# Mutating a nanobody against a DUF559 domain

The nanobody covers a patch of a bacterial DUF559 domain-containing protein where a strand runs between helices. One side of the patch is largely hydrophobic, and the other is polar and rich in acidic residues.

Target sequence: MKFRRQVPMGPYIVDFVCFEQKIIIELDGGQHQEQIEKDQKRDQFFQNQGYKVLRFWDNEVFQNINGVLEVIRMSCKNKSHVSS

Starting nanobody: QVQLVESGGGSVQAGGSLRLSCAASGTIGSFQMVGWFRQAPGKEREGVAALIIPIGATYYADSVKGRFTVSLDNAKNTVYLQMNSLKPEDTALYYCAAARRISLGTLSPSSYKYWGQGTQVTVSA

Folding the sequences together gives this model.
């Protein structure tokens, strides 16, 4: 499974995307204020194209990377690719 | 704002079943996580079941594994908690909760921002 960072997709730039598995990962800072309508429009744009959008607080990644990786692995329908 | 409303609580004898429902004023599928919590008198609120919505992953407290099932029906905009083989110790006020971000503490109340008012479940011996 291969993720690319800071990828332009339509009117948005996504934090991480795996094109093969159609997974988007968004990391929000602890200071992020909820903008429910904007987040919903953004998520709907990607969901309409078949993407699963996973949103984490960024401190979850720094403090417990293995747990975050396990959630991501559960998102994958097929974990057959080995990057080299 | 978003409102969560639980229903389906009631009284049942031990060994019985109940299905709780949680409806949202907005689209429930737009959240990242939904969870069920319960609180008995004199006890702390505890996580019962959780669902990470985009991937369908489920998590359960050890005390309810094999007896309770959490699920989401997007068409009905409803999250369910199917409770089977109920025991008197399951007696509690049950809450639906939701979050717009995934937290690894899926059964921790601090991981959830939106809460319902609760529905009472009473299981008699």
């Amino acid at each position: 499974m291969k993720f690319r960072r800071q990828v332009p997709m339509g009117p948005y730039i996504v934090d991480f995307v795996c094109f093969e598995q159609k997974i988007i990962i968004e990391l929000d800072g602890g200071q992020h204020q909820e903008q429910i309508e904007k987040d919903q429009k953004r998520d709907q744009f990607f969901q309409n194209q078949g993407y699963k959008v996973l949103r984490f607080w960024d401190n979850e990644v720094f403090q417990n990377i293995n747990g975050v990786l396990e959630v991501i692995r559960m998102s994958c329908k097929n974990k057959s690719h080995v990057s080299s | 704002q978003v409102q969560l409303v639980e229903s389906g609580g009631g009284s049942v004898q031990a060994g019985g079943s109940l299905r709780l429902s949680c409806a949202a004023s907005g689209t429930i599928g737009s959240f990242q996580m939904v969870g069920w919590f319960r609180q008995a008198p004199g006890k702390e609120r505890e996580g019962v079941a959780a669902l990470i919505i985009p991937i369908g992953a489920t998590y359960y407290a050890d005390s309810v594994k094999g007896r309770f099932t959490v699920s989401l029906d997007n068409a009905k905009n409803t999250v369910y908690l199917q409770m089977n083989s109920l025991k008197p110790e399951d007696t509690a006020l049950y809450y639906c909760a939701a979050a717009r971000r995934i937290s690894l503490g899926t059964l921790s109340p601090s991981s959830y921002k939106y809460w319902g008012q609760g529905t009472q479940v009473t299981v008699s011996a």

All structures here are computer models, and all outcomes are predictions from scoring their interfaces, not measurements. Numbering is sequential along each chain and follows no antibody scheme. Mutations are always in the nanobody, and each variant is compared with the parent, the best design so far.

At the start, the nanobody's CDR1 meets target Gln40 and the strand from Val53 to Arg55. CDR2 lies over target Leu54, Val71, Met74 and Ser75, while CDR3 crosses the strand, reaching from target Asp28 and Glu34 to Val68.

1. R100F, L104G and Y114R give a variant that scores below the parent. In CDR3, Gly104 keeps the backbone hydrogen bond to target Glu60 but has no side chain to cover target Asn64, Gly67 and Val68. Arg114 loses the tyrosine's hydrogen bond to target Glu34, while Phe100 touches target Ile36 as the arginine did. Either loss could explain the drop.

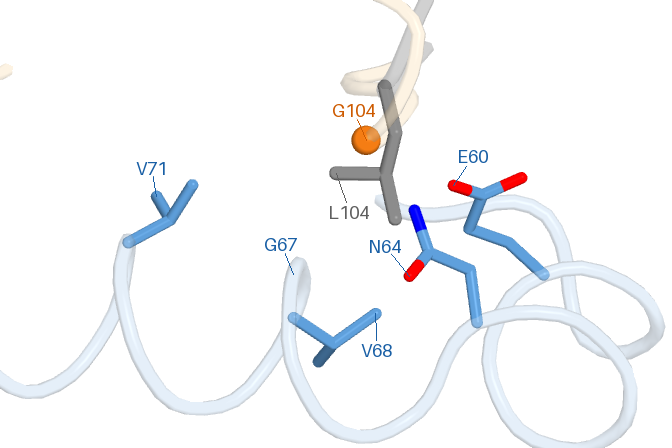
L104G beside target Glu60, Asn64, Gly67 and Val68, with the old side chain gray, the new one orange and target residues blue. Throughout, dashed lines are the polar contacts of just the one model drawn; the text goes by what most predictions agree on, which may be fewer bonds.

2. With R100S, S103N and L104M, the nanobody is more likely to bind, by the model. Ser100 trades contact with target Ile36 for a hydrogen bond to target Glu34. Flexible Met104 keeps the backbone bond and reaches target Val71 in place of Val68. These changes may outweigh Asn103's loss of the serine's hydrogen bond to target Glu60. This variant becomes the parent.

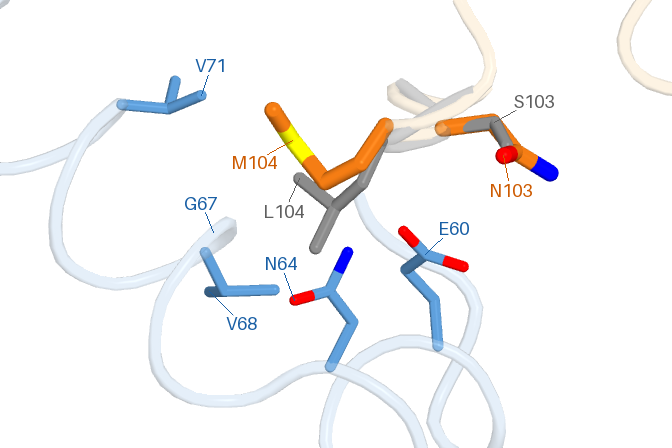
L104M and S103N near target Glu60, Asn64, Gly67, Val68 and Val71.

3. The combination Q32N, A57V and Y59L scores below the parent. In CDR1, Gln32 hydrogen-bonds to the backbone of target Val53 and Arg55, whereas the shorter Asn32 reaches only Arg55. In CDR2, Val57 sits more firmly against target Met74, but Leu59 loses the tyrosine's faint contact there. Reduced reach along the strand is a plausible cost.

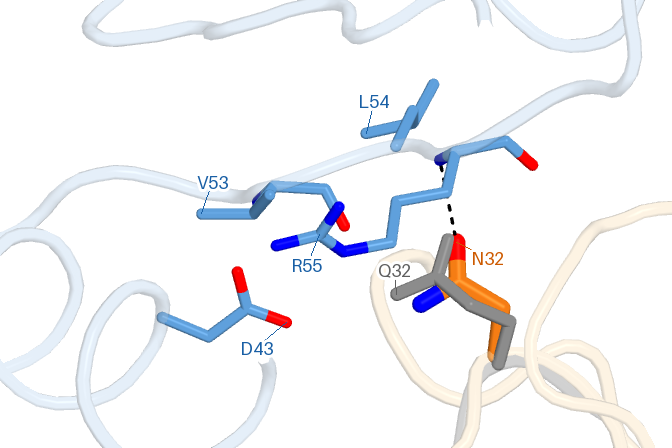
Q32N beside target Val53, Leu54 and Arg55.

4. S30E, R101K and Y114H make binding far less likely, by the model. Arg101 in CDR3 forms salt bridges with target Asp28 and Asp39, and Lys101 keeps only the first. His114 still bonds to target Glu34 but leaves Ile36. Glu30 touches target Gln40 as serine did, while bringing negative charge to an acidic region. Any of these could contribute.

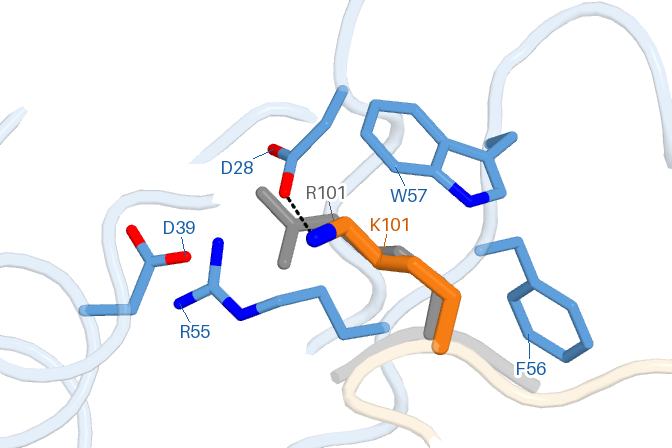
R101K among target Asp28, Asp39, Arg55, Phe56 and Trp57.

5. Q32H with I55V scores below the parent. His32 preserves the glutamine's hydrogen bonds and contacts along the target strand. Val55 in CDR2, one carbon smaller than isoleucine, still meets target Val71 and Ser75 but loses Met74. Thinner hydrophobic coverage is the more visible explanation.

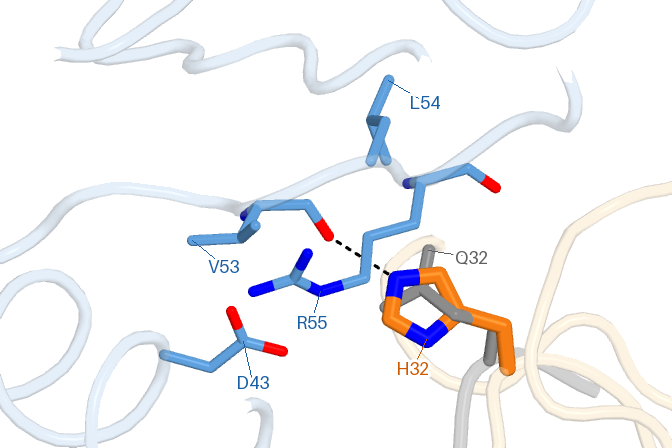
Q32H facing target Val53, Leu54 and Arg55.

6. A variant carrying I55L, I102A and K113D falls far below the parent in score. Ala102 in CDR3 retains the backbone hydrogen bond to target Arg55 and touches Phe56, but is too small to reach Leu54 and Val71. Leu55 shifts from target Val71 and Met74 toward Leu54. Asp113 loses the lysine's contact with target Glu34, as does Ser100 its hydrogen bond. Both sides of the interface appear to suffer.

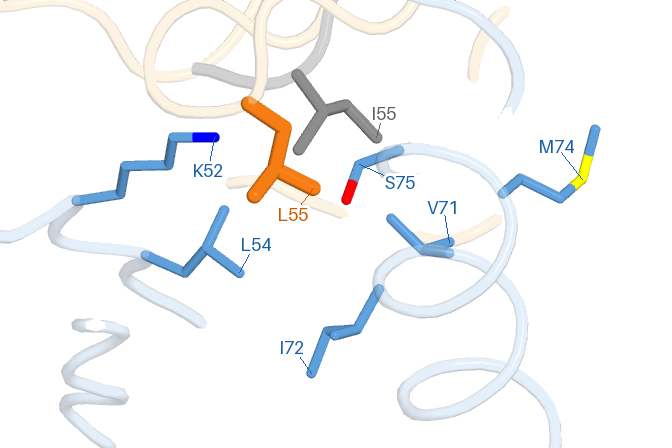
I55L near target Leu54, Val71, Met74 and Ser75.

7. I52P, R101E and I102L leave the nanobody far less likely to bind, by the model. No reliable pose emerges, so new contacts cannot be read. Glu101 would put a negative charge where arginine paired with target Asp28 and Asp39. Proline could also distort CDR2, and leucine reshapes the side chain covering target Leu54 and Phe56.

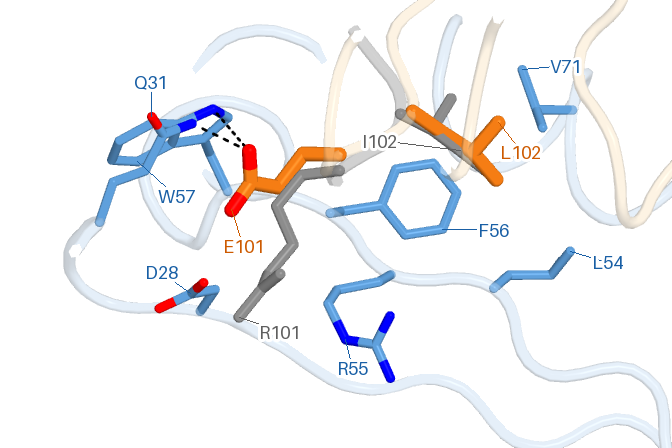
R101E and I102L with target Asp28, Leu54, Arg55, Phe56 and Trp57.

8. Together, I55L, S100D and K113R score far below the parent. Leu55 again gives up target Val71 and Met74. Asp100 loses the serine's hydrogen bond to target Glu34, whose like charge probably repels it. Arg113 makes no lasting contact, and the unchanged Tyr114 also lets go of Glu34, so the parent's hold on that residue is gone.

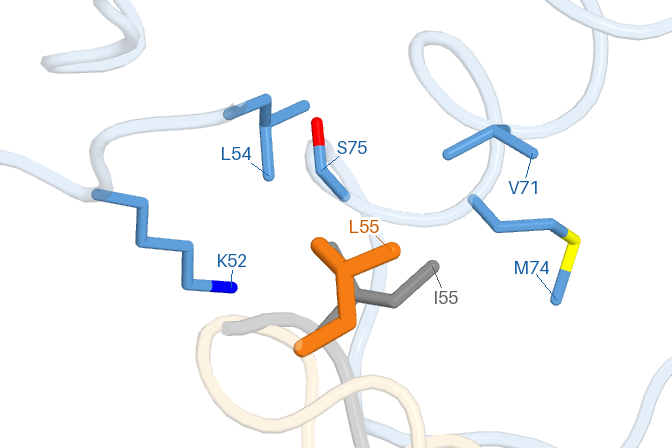
I55L with target Leu54, Val71, Met74 and Ser75.

9. For P54V, I55M and I102W, the score is far below the parent's, and the model cannot place the nanobody with confidence. The original residues all lie on hydrophobic surface around target Leu54 and Val71. Tryptophan may be too bulky for the space that Ile102 fills, although the CDR2 mutations could also be responsible.

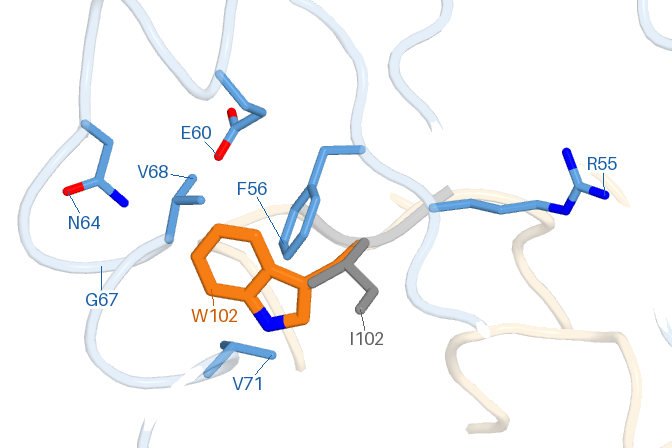
I102W near target Arg55, Phe56, Val68 and Val71.

10. I55D, R101V and N103Y make a variant far less likely to bind, by the model, and its pose is uncertain. Asp55 would bring charge to the greasy surface of target Val71 and Met74, and Val101 has no polar group for target Asp28. Tyr103 adds bulk where asparagine only grazed target Glu60. These explanations rest on the parent's structure.

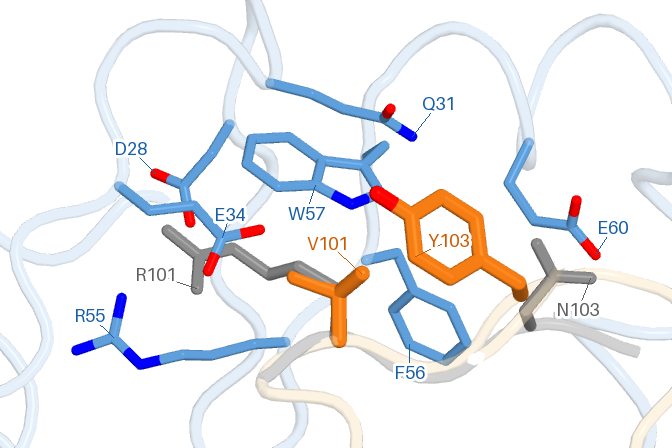
R101V and N103Y, with the variant laid onto the parent's pose, near target Asp28, Arg55, Trp57 and Glu60.

11. The pair Q32H and R101F scores far below the parent, with no dependable pose. His32 kept its strand contacts in variant 5, so suspicion falls mainly on Phe101. Its ring might suit target Phe56 and Trp57, but it cannot hydrogen-bond to Asp28.

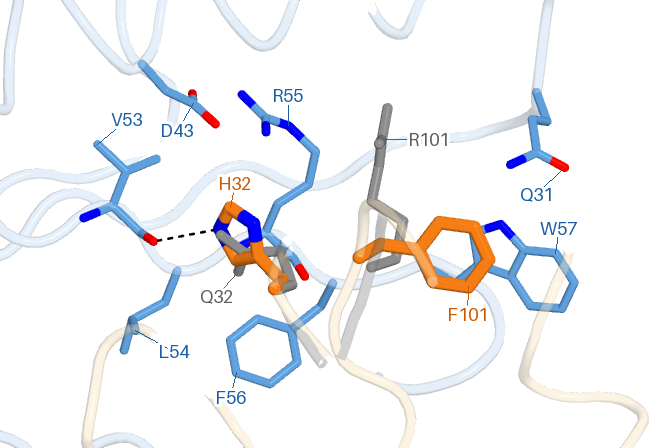
R101F and Q32H with target Val53, Leu54, Arg55, Phe56 and Trp57.

12. I52L and R101H lift the score above the parent's. His101 gives up the arginine's salt bridges but hydrogen-bonds to target Asp28 and stays against Arg55, Phe56 and Trp57. Being mostly neutral, it probably also eases repulsion from Arg55. Leu52 in CDR2 settles against target Val71, which isoleucine only brushed, and Met104 gains contact with target Glu60 and Val68. Both mutations are carried forward, though their separate effects are unknown.

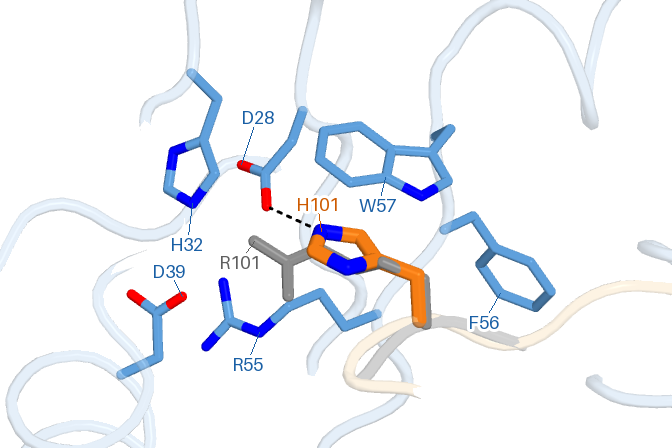
R101H among target Asp28, Asp39, Arg55, Phe56 and Trp57.

13. With L52I, P54L and I55F, binding is far less likely, by the model. The restored Ile52 still touches target Val71, but the nanobody's Leu54 slides from target Leu54 toward Lys52, and Phe55 loses target Met74. Met104 also leaves target Val68. The larger side chains seem to fit poorly at the tip of CDR2.

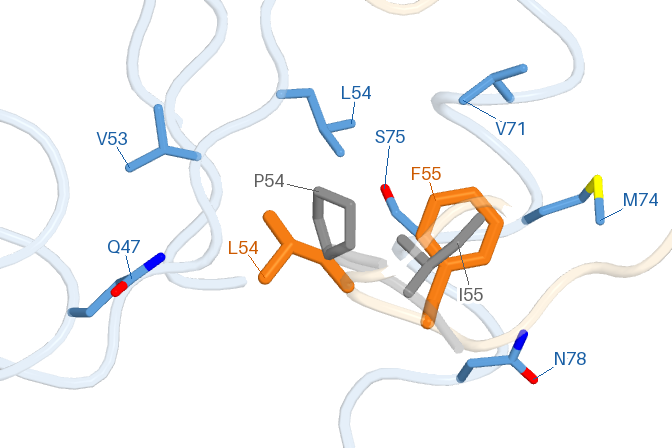
I55F and P54L near target Val53, Leu54, Met74 and Ser75.

14. S30H plus I55P scores below the parent. His30 adds a hydrogen bond to target Gln44, and Pro55 adds Val71 to the isoleucine's contacts with target Met74 and Ser75. Elsewhere, Met104 loses target Val68 and Tyr114 loses target Ile36. Those losses may matter, but the contacts do not clearly explain the result.

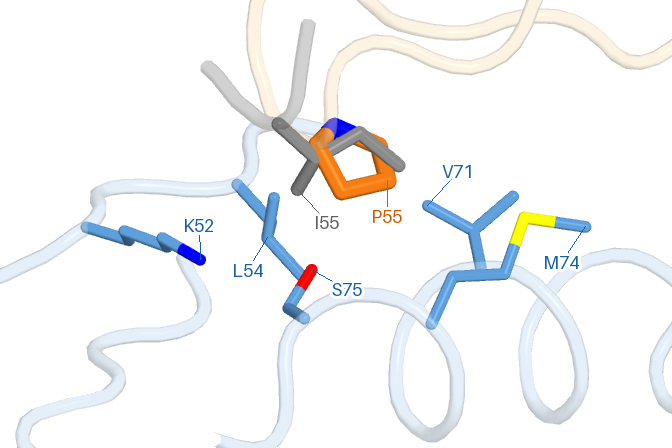
I55P against target Val71, Met74 and Ser75.

15. Q32K, G56D and N103T yield a nanobody that is more likely to bind, by the model. Lys32 gives up the glutamine's hydrogen bonds to the strand, yet lies along target Val53 and Arg55 and forms a salt bridge with Asp43. Thr103 rests more firmly on target Glu60 than asparagine did. Position 56 in CDR2 has no stable contact before or after. The salt bridge is a likely contributor, and all three mutations enter the new parent.

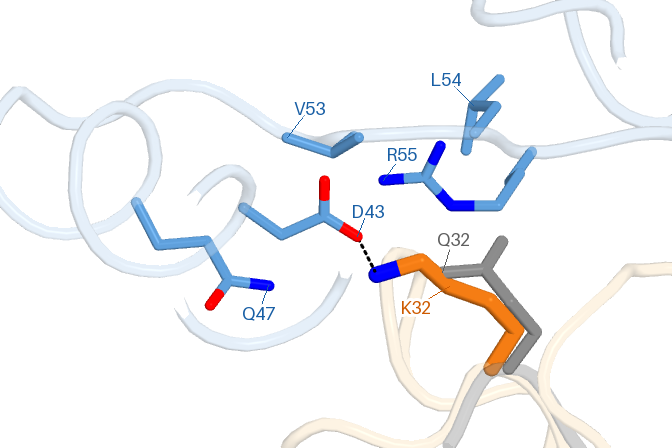
Q32K with target Asp43, Val53 and Arg55.

16. P54L combined with Y114N scores far below the parent. Leucine again loses the proline's contact with target Leu54, here touching only Val53. The short Asn114 no longer hydrogen-bonds to target Glu34 and merely skims Ile36. Reach at position 114 and the shape of the CDR2 turn may both matter.

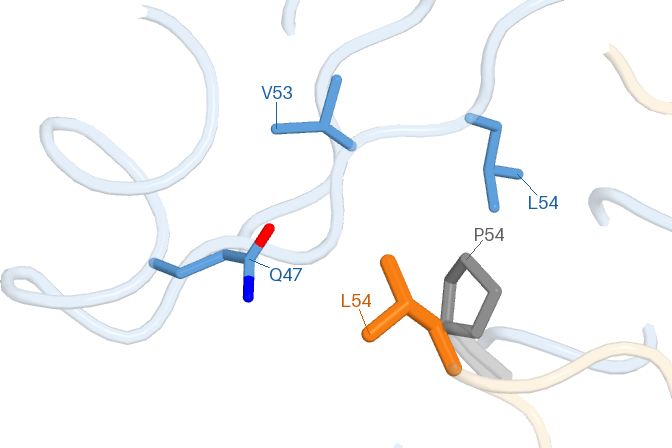
P54L beside target Val53 and Leu54.

17. I28L, P54V and S100Y make the nanobody less likely to bind, by the model. Tyr100 spreads over target Ile36, Asp39, Gln40 and Arg55, hydrogen-bonding to Asp43 and nearby backbone, but gives up the serine's bond to Glu34. Val54 keeps target Leu54 and adds Lys52, while position 28 in CDR1 stays off the interface. Added contacts do not ensure a better score, perhaps because burying polar groups and replacing a rigid proline carry costs.

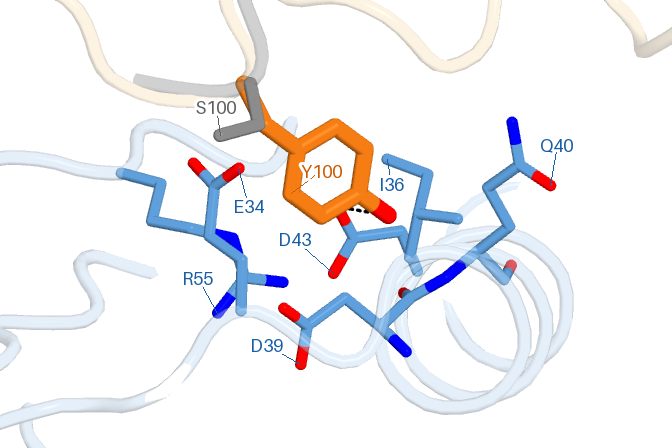
S100Y among target Glu34, Ile36, Asp39, Gln40, Asp43 and Arg55.

The best design is variant 15, which scores far above the start and has a confidently predicted interface. It carries Q32K, I52L, G56D, R100S, R101H, S103T and L104M.

Final nanobody: QVQLVESGGGSVQAGGSLRLSCAASGTIGSFKMVGWFRQAPGKEREGVAALLIPIDATYYADSVKGRFTVSLDNAKNTVYLQMNSLKPEDTALYYCAAASHITMGTLSPSSYKYWGQGTQVTVSA

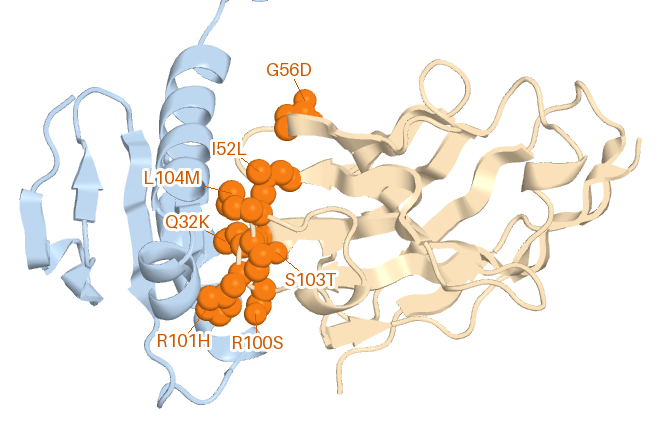
The final complex, with the target pale blue, the nanobody pale orange and side chains that differ from the start as orange spheres.

On the hydrophobic side of this target, the predictions favor closely fitted aliphatic side chains. The nanobody's Ile102 covers target Leu54 and Phe56 while its backbone pairs with Arg55, and Met104 lies along the helix bearing target Val68 and Val71. In CDR2, Leu52, Pro54 and Ile55 cover target Val71, Leu54 and Met74, respectively.

On the polar side, they favor partners for the target's acids: Lys32 for Asp43, a hydrogen-bonding ring such as His101 for Asp28, and a small Ser100 with Lys113 and Tyr114 for Glu34.

The changes to avoid are acidic residues at nanobody positions 100, 101 and 113, purely hydrophobic ones at 101, loss of side-chain reach at 104 or 114, and replacement of Pro54, Ile55 or Ile102. Because every variant combines mutations, these are trends in the predictions, and no single substitution is shown to cause them.